Nanobody swaps against a HicB family antitoxin

The target is the toxin-antitoxin system HicB family antitoxin from Eubacteriales, possibly a single domain of it: MKNSDLLHYKGYTARPEYSVEDRVFYGTILGIDDMVDFQSESAKDLEEQFHKAVDDYLKFCAEIGKEPQKKYSGLFNVRIPPELHRELSLLAQAEGISLNKAVEQAIRTMVQS

The starting nanobody, numbered sequentially along its chain, is: EVQLVESGGGLVEAGGSLRLSCVASGLTFSDYYMAWFRQVPGQEREFVSHITDDGGVKYYADSVKGRFTISRDNAKNAMYLQMNELKPDDTAVYYCAAILATGKDGVVPGKIDFWGQGTQVTVSS

Backbone model:
Amino acid sequence: MKNSDLLHYKGYTARPEYSVEDRVFYGTILGIDDMVDFQSESAKDLEEQFHKAVDDYLKFCAEIGKEPQKKYSGLFNVRIPPELHRELSLLAQAEGISLNKAVEQAIRTMVQS
Amino acid sequence: EVQLVESGGGLVEAGGSLRLSCVASGLTFSDYYMAWFRQVPGQEREFVSHITDDGGVKYYADSVKGRFTISRDNAKNAMYLQMNELKPDDTAVYYCAAILATGKDGVVPGKIDFWGQGTQVTVSS
């Protein structure tokens, strides 16, 4: 994904797209669980709608007491059985890769299935 | 007198579709964000979706994203909710809500300027 293909505002990103069926430019805020769409008939005005969408999301979160989500950083904590931790560590060692890389490969296999 | 009138509710089998309408009178519709909330008896009203005054931004709760589509037609003073792939958990009274777009308040129950009377949606398994 090219950075030049993305809109950025206040730490959020979105990919602008065009809908032939609806004849509008549109996008969705990336990296949040809820869905926030924005659209415009004008490519020029689409970025303004993106800014409004982000500001609206932040205002809504503040009003309901929800911590606003940001784009996913790739950092998170897991807890697994110690025997699986040992087995994965040994496999990573045998393959000459880091434990983090082994976890990434396992996750990639699961999400691509 | 401001009135918000919902219609289009009913009984539908799981996996089916319904289209709700909300027609507004007594206000300048294009000055308002519009929203859908739903409520099961004995529970708090749950936010479903909202749409900005010009329709340029649409927000969907995680529980309905990808299945529900909000829209508005300012020329007809109407807002719609297309509900697809309905589940028994979607059973509720659905309320139309309006909040003045120029305010600093978010689309939350305590800040809504006007509510409709509600329309029942029942999804059978």

Nothing here is measured; every structure and every effect on binding is a prediction.

When introduced into this binder, Y33Q, D54S and K58L are predicted to impair binding severely. In the starting design, Y33 of CDR1 rests on target K52, while D54 of CDR2 forms a salt bridge to that lysine and hydrogen bonds to target Q49. Binder K58 pairs its backbone with target D37. The mutant has no reliable placement, so the blame cannot be divided, though losing charges that complement the target may contribute. The starting design remains the current lead.

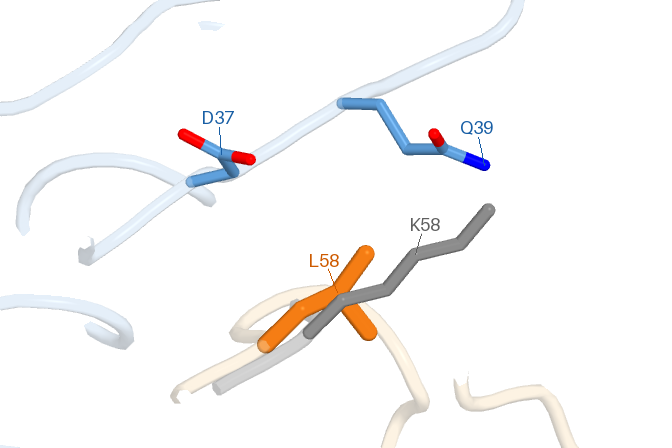
K58L beside target D37 and Q39, with the old side chain gray, the new one orange and target residues blue. These views use one predicted model apiece and draw its polar contacts as dashes; the description keeps to bonds found in a majority of the models.

Introduced into the current lead, G56L, G103D and V107Y produce a predicted gain in binding. In CDR2, L56 keeps the glycine's backbone hydrogen bond to target Q39 and adds a side chain that packs against Q39 and Q49. In CDR3, Y107 lies against target K59, where valine only grazed target F60, and D103 finds no lasting partner. Framework F37 and F47 pick up hydrophobic contacts on the target helix, and binder D105 no longer sits near the like charge of target E63, although the D54 bond to Q49 goes. Added packing may explain the gain, but no swap is isolated here. All three carry forward.

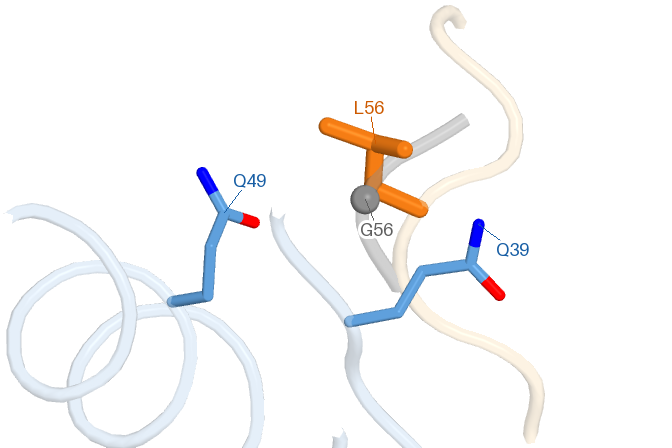
G56L with target Q39 and Q49.

The predicted effect of Y59R, Y107F and G110I on binding is strongly negative. Binder Y59, in CDR2, hydrogen bonds to target D34 and packs among D34, V36, Y57 and F60, a largely hydrophobic patch that probably suits arginine poorly. In CDR3, Y107 loses its hydroxyl, and G110, whose backbone bonds to target E63, gains a branched side chain. The mutant cannot be positioned with confidence, and the swaps are dropped.

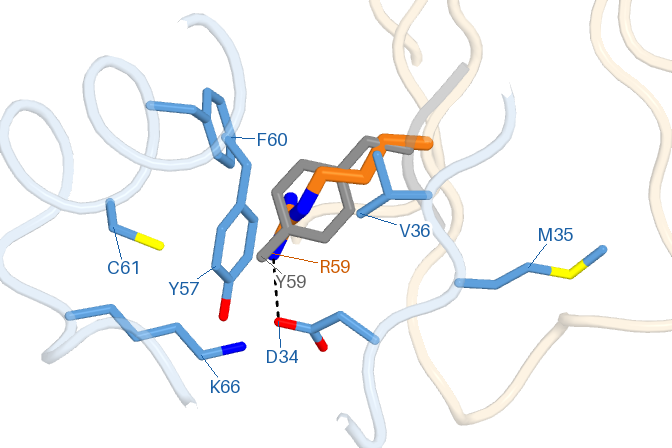
Y59R among target D34, M35, V36, Y57, F60, C61 and K66.

All told, the V57I mutant is expected to bind the target more strongly. Both side chains at this CDR2 position touch target F38 on the strand and K52 and A53 on the helix, so isoleucine's extra carbon plausibly fills the same space better. Nearby, binder H50 gains a hydrogen bond to target D56 as binder Y33 loses its hold on that residue, and binder T52 leaves target K52. This mutant becomes the current lead.

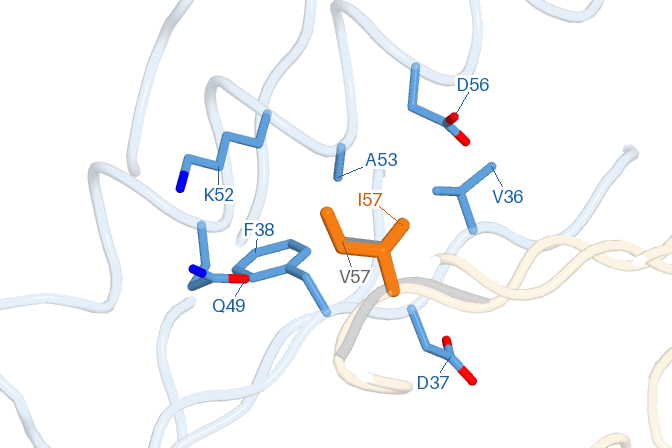
V57I with target V36, D37, F38, Q49, K52, A53 and D56.

The modelled interface after L56G is plausibly much less stable. Glycine retains the backbone bond to target Q39 but gives up the packing on Q39 and Q49. It also makes the backbone more flexible, which may hinder pairing with the target strand. This lone reversion shows that a side chain matters here, and L56 stays.

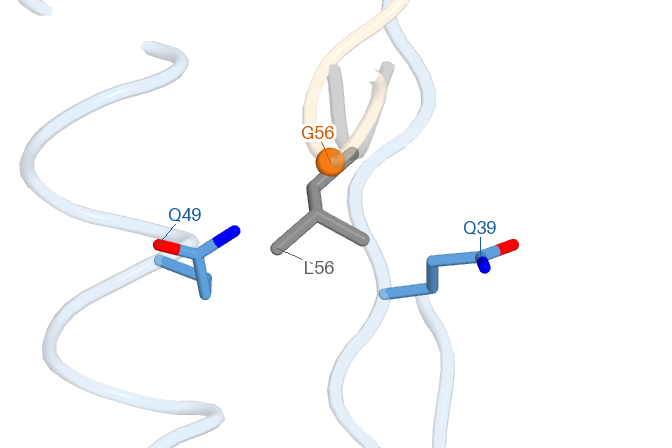
L56G with target Q39 and Q49.

Following L56I, Y107G and G110E, predicted binding is reduced. Binder I56 still packs on target Q39 and Q49, but the backbone bond to Q39 disappears, and neighboring I57 loses target F38. Branching close to the backbone may fit less well here, though the swap is not tested alone. G107 gives up the contact with target K59, and E110, like the glycine before it, only brushes target E63. The current lead stands.

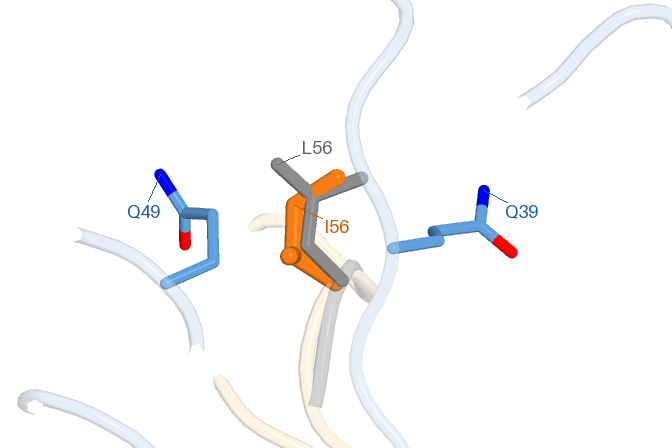
L56I with target Q39 and Q49.

When introduced into this binder, Y107S has essentially no predicted effect on binding. Tyrosine packs against target K59, whereas serine hardly reaches it. That contact therefore seems to be worth little, and Y107V's reverse, the earlier V107Y, looks an unlikely source of the gain it accompanied. The current lead keeps Y107.

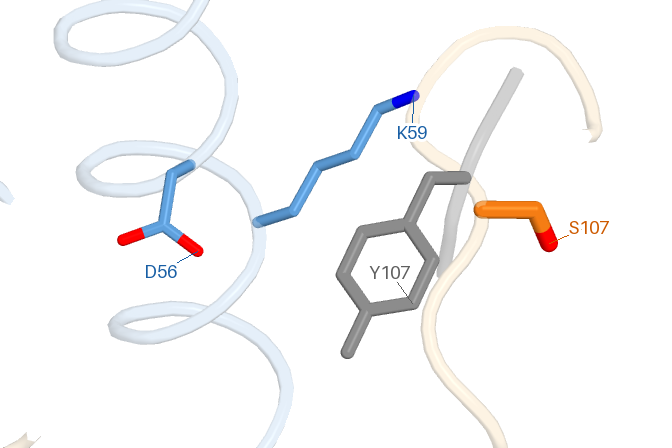
Y107S with target D56 and K59.

Introduced into the current lead, A35E, L56I and G106Y produce a large loss in predicted binding. Binder A35, in CDR1, sits at the edge of target F60, so glutamate could force a charge against an aromatic ring. L56I again replaces the leucine on target Q39 and Q49, and G106Y adds bulk where CDR3 skims target K59. No dependable complex emerges to tell these possibilities apart, and none of the swaps is kept.

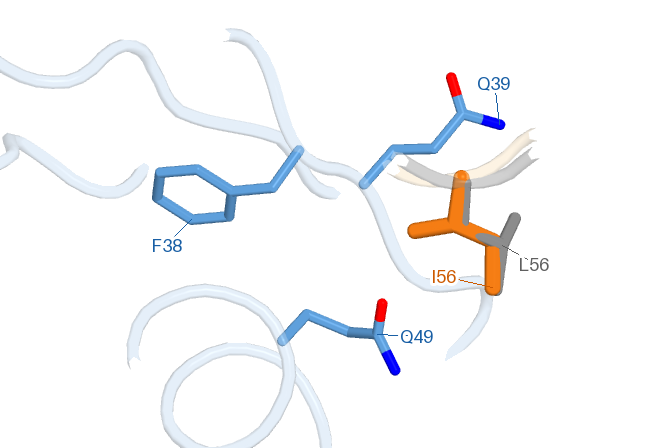
L56I overlaid on the current lead's pose, with target F38, Q39 and Q49.

The computed effect of L56Q, I57H and K58F on binding is sharply negative. These swaps rewrite the CDR2 stretch whose backbone pairs with target Q39 and D37. Histidine puts a polar ring where isoleucine fits against target F38, K52 and A53, and phenylalanine removes a positive charge beside D37. Either could hurt, but the mutant's position on the target is too uncertain to say. The current lead is unchanged.

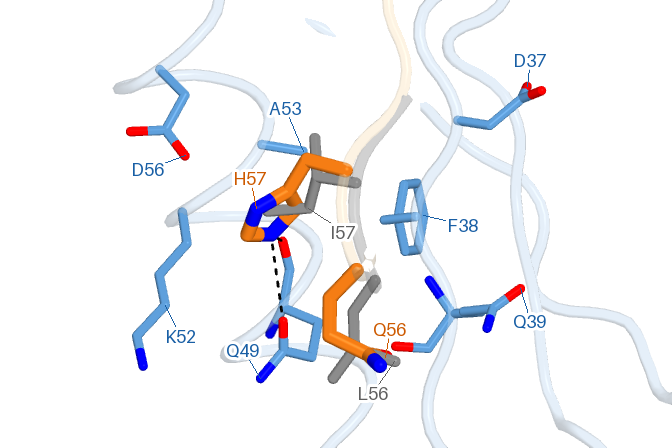
I57H and L56Q with target D37, F38, Q39, Q49, K52, A53 and D56.

All told, the T52Q, K58E and G106R mutant is predicted to bind far more weakly. In the current lead, binder T52 and G106 make only glancing contact with target D56 and K59, respectively. The mutant yields no trustworthy structure, but charge repulsion is a reasonable suspect: E58 would lie by target D37, and R106 by target K59. The swaps are discarded.

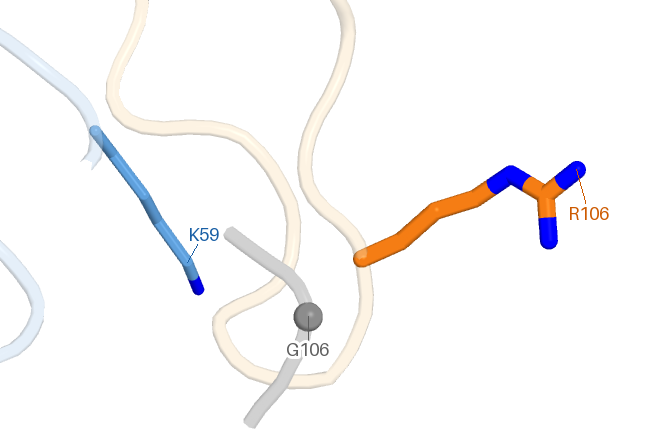
G106R overlaid on the current lead's pose, with target K59.

The modelled interface after Y33N, K58R and G106E is plausibly more stable. Binder R58 preserves the backbone bond to target D37 and now also packs against it and forms a salt bridge, which suits arginine's broad, charged tip. N33 grazes target D56 much as tyrosine did, and E106 has no consistent contact. Binder H50 and T52 settle onto target D56 and binder A35 onto target F60, while L56 loses target Q49. The salt bridge is an attractive explanation, but the swaps share the credit, and all enter the current lead.

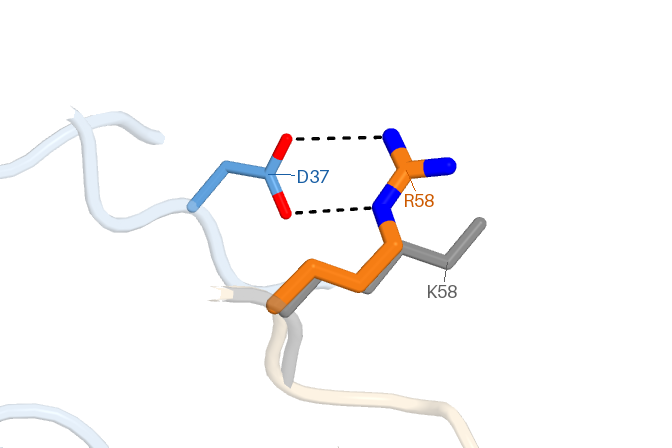
K58R with target D37.

Following A35F, L56T and Y59I, predicted binding is greatly reduced. Binder F35 touches target F60 as alanine did, and T56 keeps the backbone bond to target Q39 while trading its packing there for a hydrogen bond to Q49. I59 still meets target V36, Y57 and F60, but loses tyrosine's hydrogen bond to D34 and its packing on D34 and C61. Binder D62 also loses its bond to target D34 and lies near the like charge of D33, and R58 stops packing on target D37. This edge of the interface appears to loosen, and the mutant is set aside.

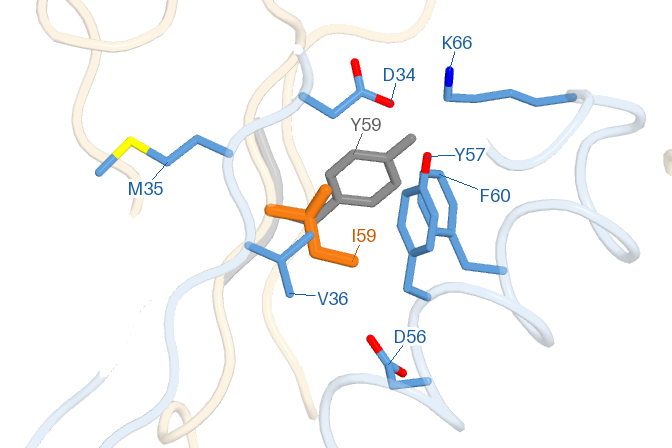
Y59I among target D34, M35, V36, D56, Y57, F60 and K66.

When introduced into this binder, N33S, I57V and I112V are predicted to impair binding. Binder V57 touches only target A53, whereas isoleucine also reaches F38 and K52, in keeping with the earlier gain from V57I alone. S33 and, in CDR3, V112 lose faint contacts with target D56 and I64, and binder H50 stops packing on D56. A salt bridge from binder D54 to target K52 evidently does not compensate. The current lead holds.

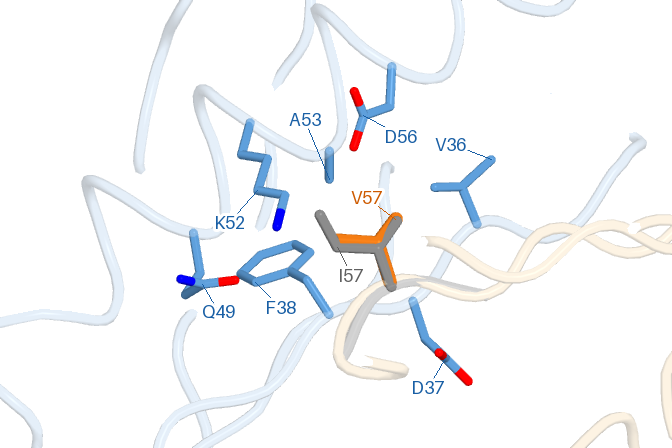
I57V with target V36, D37, F38, Q49, K52, A53 and D56.

Introduced into the current lead, L56R produces no clear net change in predicted binding. Arginine makes the same backbone bond to target Q39 and packs on it as leucine does, presumably through the aliphatic part of its side chain. The position seems to need that packing more than any particular charge. L56 is retained.

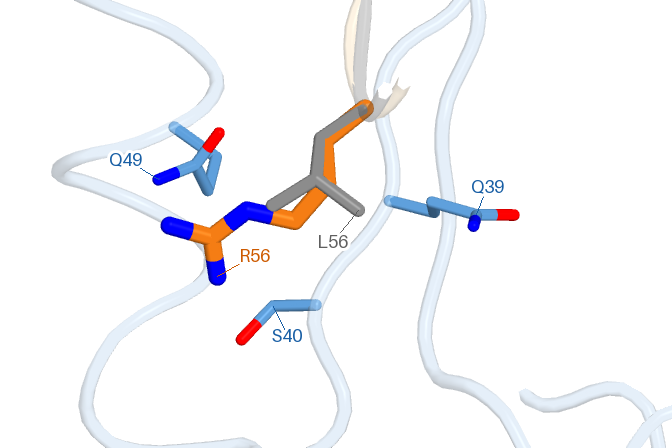
L56R with target Q39, S40 and Q49.

The expected effect of T52R, R58S and Y59N on binding is heavily negative. Serine cannot supply the salt bridge to target D37, and asparagine is much too small to cover tyrosine's patch on target V36, Y57, F60 and C61. Arginine may also crowd the spot where binder T52 meets target D56. These remain inferences because the mutant has no convincing docked arrangement, and it goes no further.

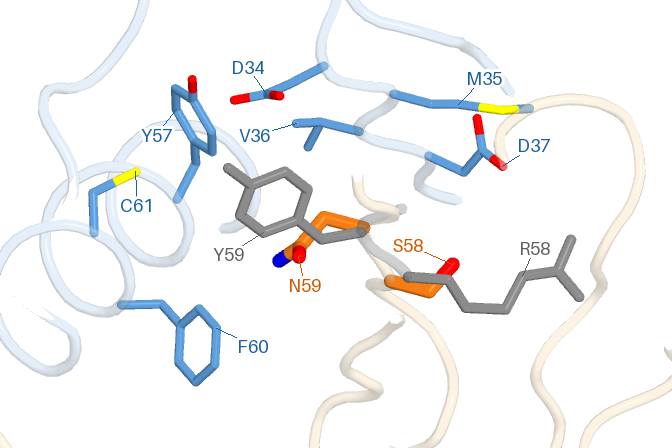
Y59N and R58S with target D34, M35, V36, D37, Y57, F60 and C61.

All told, the T52V, I57Q and R58I mutant binds much more weakly in the prediction. Valine removes the binder's hydroxyl next to target D56, glutamine brings a polar amide to the niche by target F38 and A53, and isoleucine removes the charge facing target D37. Polar and nonpolar groups thus seem mismatched to their surroundings, though no reliable pose confirms it. The current lead is kept.

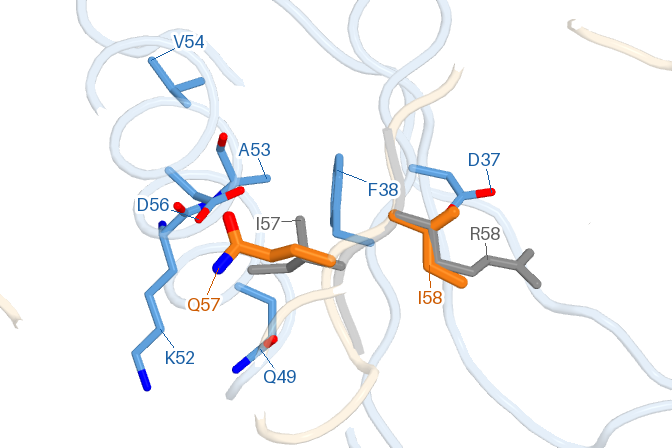
I57Q and R58I overlaid on the current lead's pose, with target D37, F38, Q49, K52, A53, V54 and D56.

The modelled interface after I57T, R58Y and I112T is plausibly far less stable. Threonine is smaller and more polar than the isoleucine against target F38, K52 and A53, and tyrosine cannot form a salt bridge with target D37. Binder I112 has only a marginal contact with target I64 to lose. The mutant's placement is again unresolved, and the swaps are not adopted.

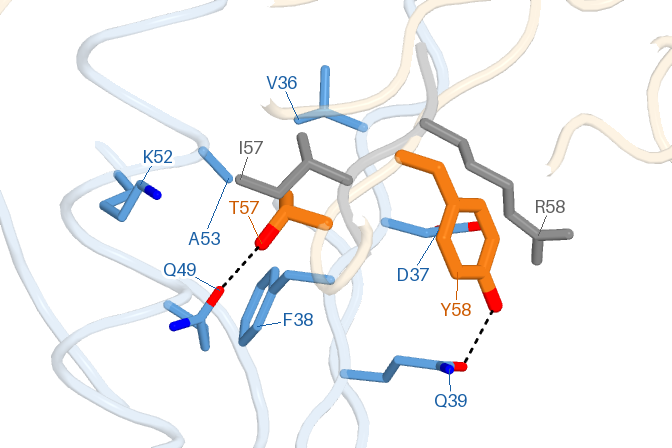
I57T and R58Y with target V36, D37, F38, Q39, Q49, K52 and A53.

The best design overall carries Y33N, G56L, V57I, K58R, G103D, G106E and V107Y. It is predicted to bind far better than the start, with a confidently modelled interface, and its sequence is: EVQLVESGGGLVEAGGSLRLSCVASGLTFSDYNMAWFRQVPGQEREFVSHITDDGLIRYYADSVKGRFTISRDNAKNAMYLQMNELKPDDTAVYYCAAILATDKDEYVPGKIDFWGQGTQVTVSS

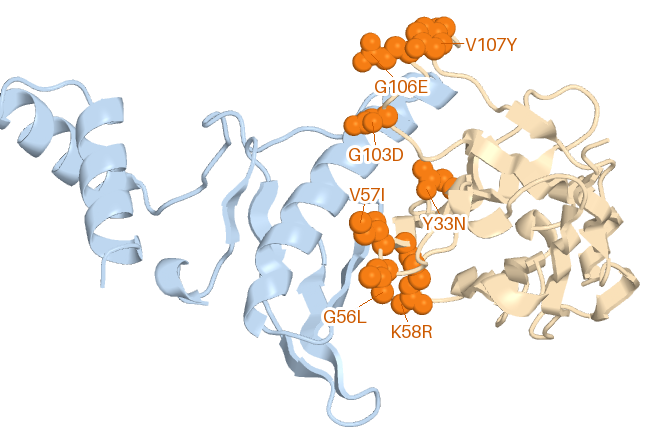
The whole final complex, with the target pale blue, the binder pale orange and side chains that differ from the start as orange spheres.

The predictions favor a binder whose positions 56, 58 and 60 pair their backbones with target Q39, D37 and M35. Position 56 wants a side chain that packs on Q39, with leucine and arginine serving about equally, and position 57 prefers isoleucine to valine against target F38, K52 and A53. Arginine at 58, facing target D37, and tyrosine at 59, bonding to target D34 while covering the hydrophobic patch, are also favored, though both are tested only alongside other swaps.

Around this core, binder A35, F37, F47 and I99 provide nonpolar cover for target F60 and I64, binder H50 and T52 meet target D56, and binder D62 and K65 hold the target's D33 and D34 loop. Position 107 does as well with serine as with tyrosine. The predictions argue most directly against glycine at 56. Polar residues at 57, loss of the positive charge at 58 and replacement of Y59 also look best avoided, since every mutant containing one of them is predicted to bind far more weakly.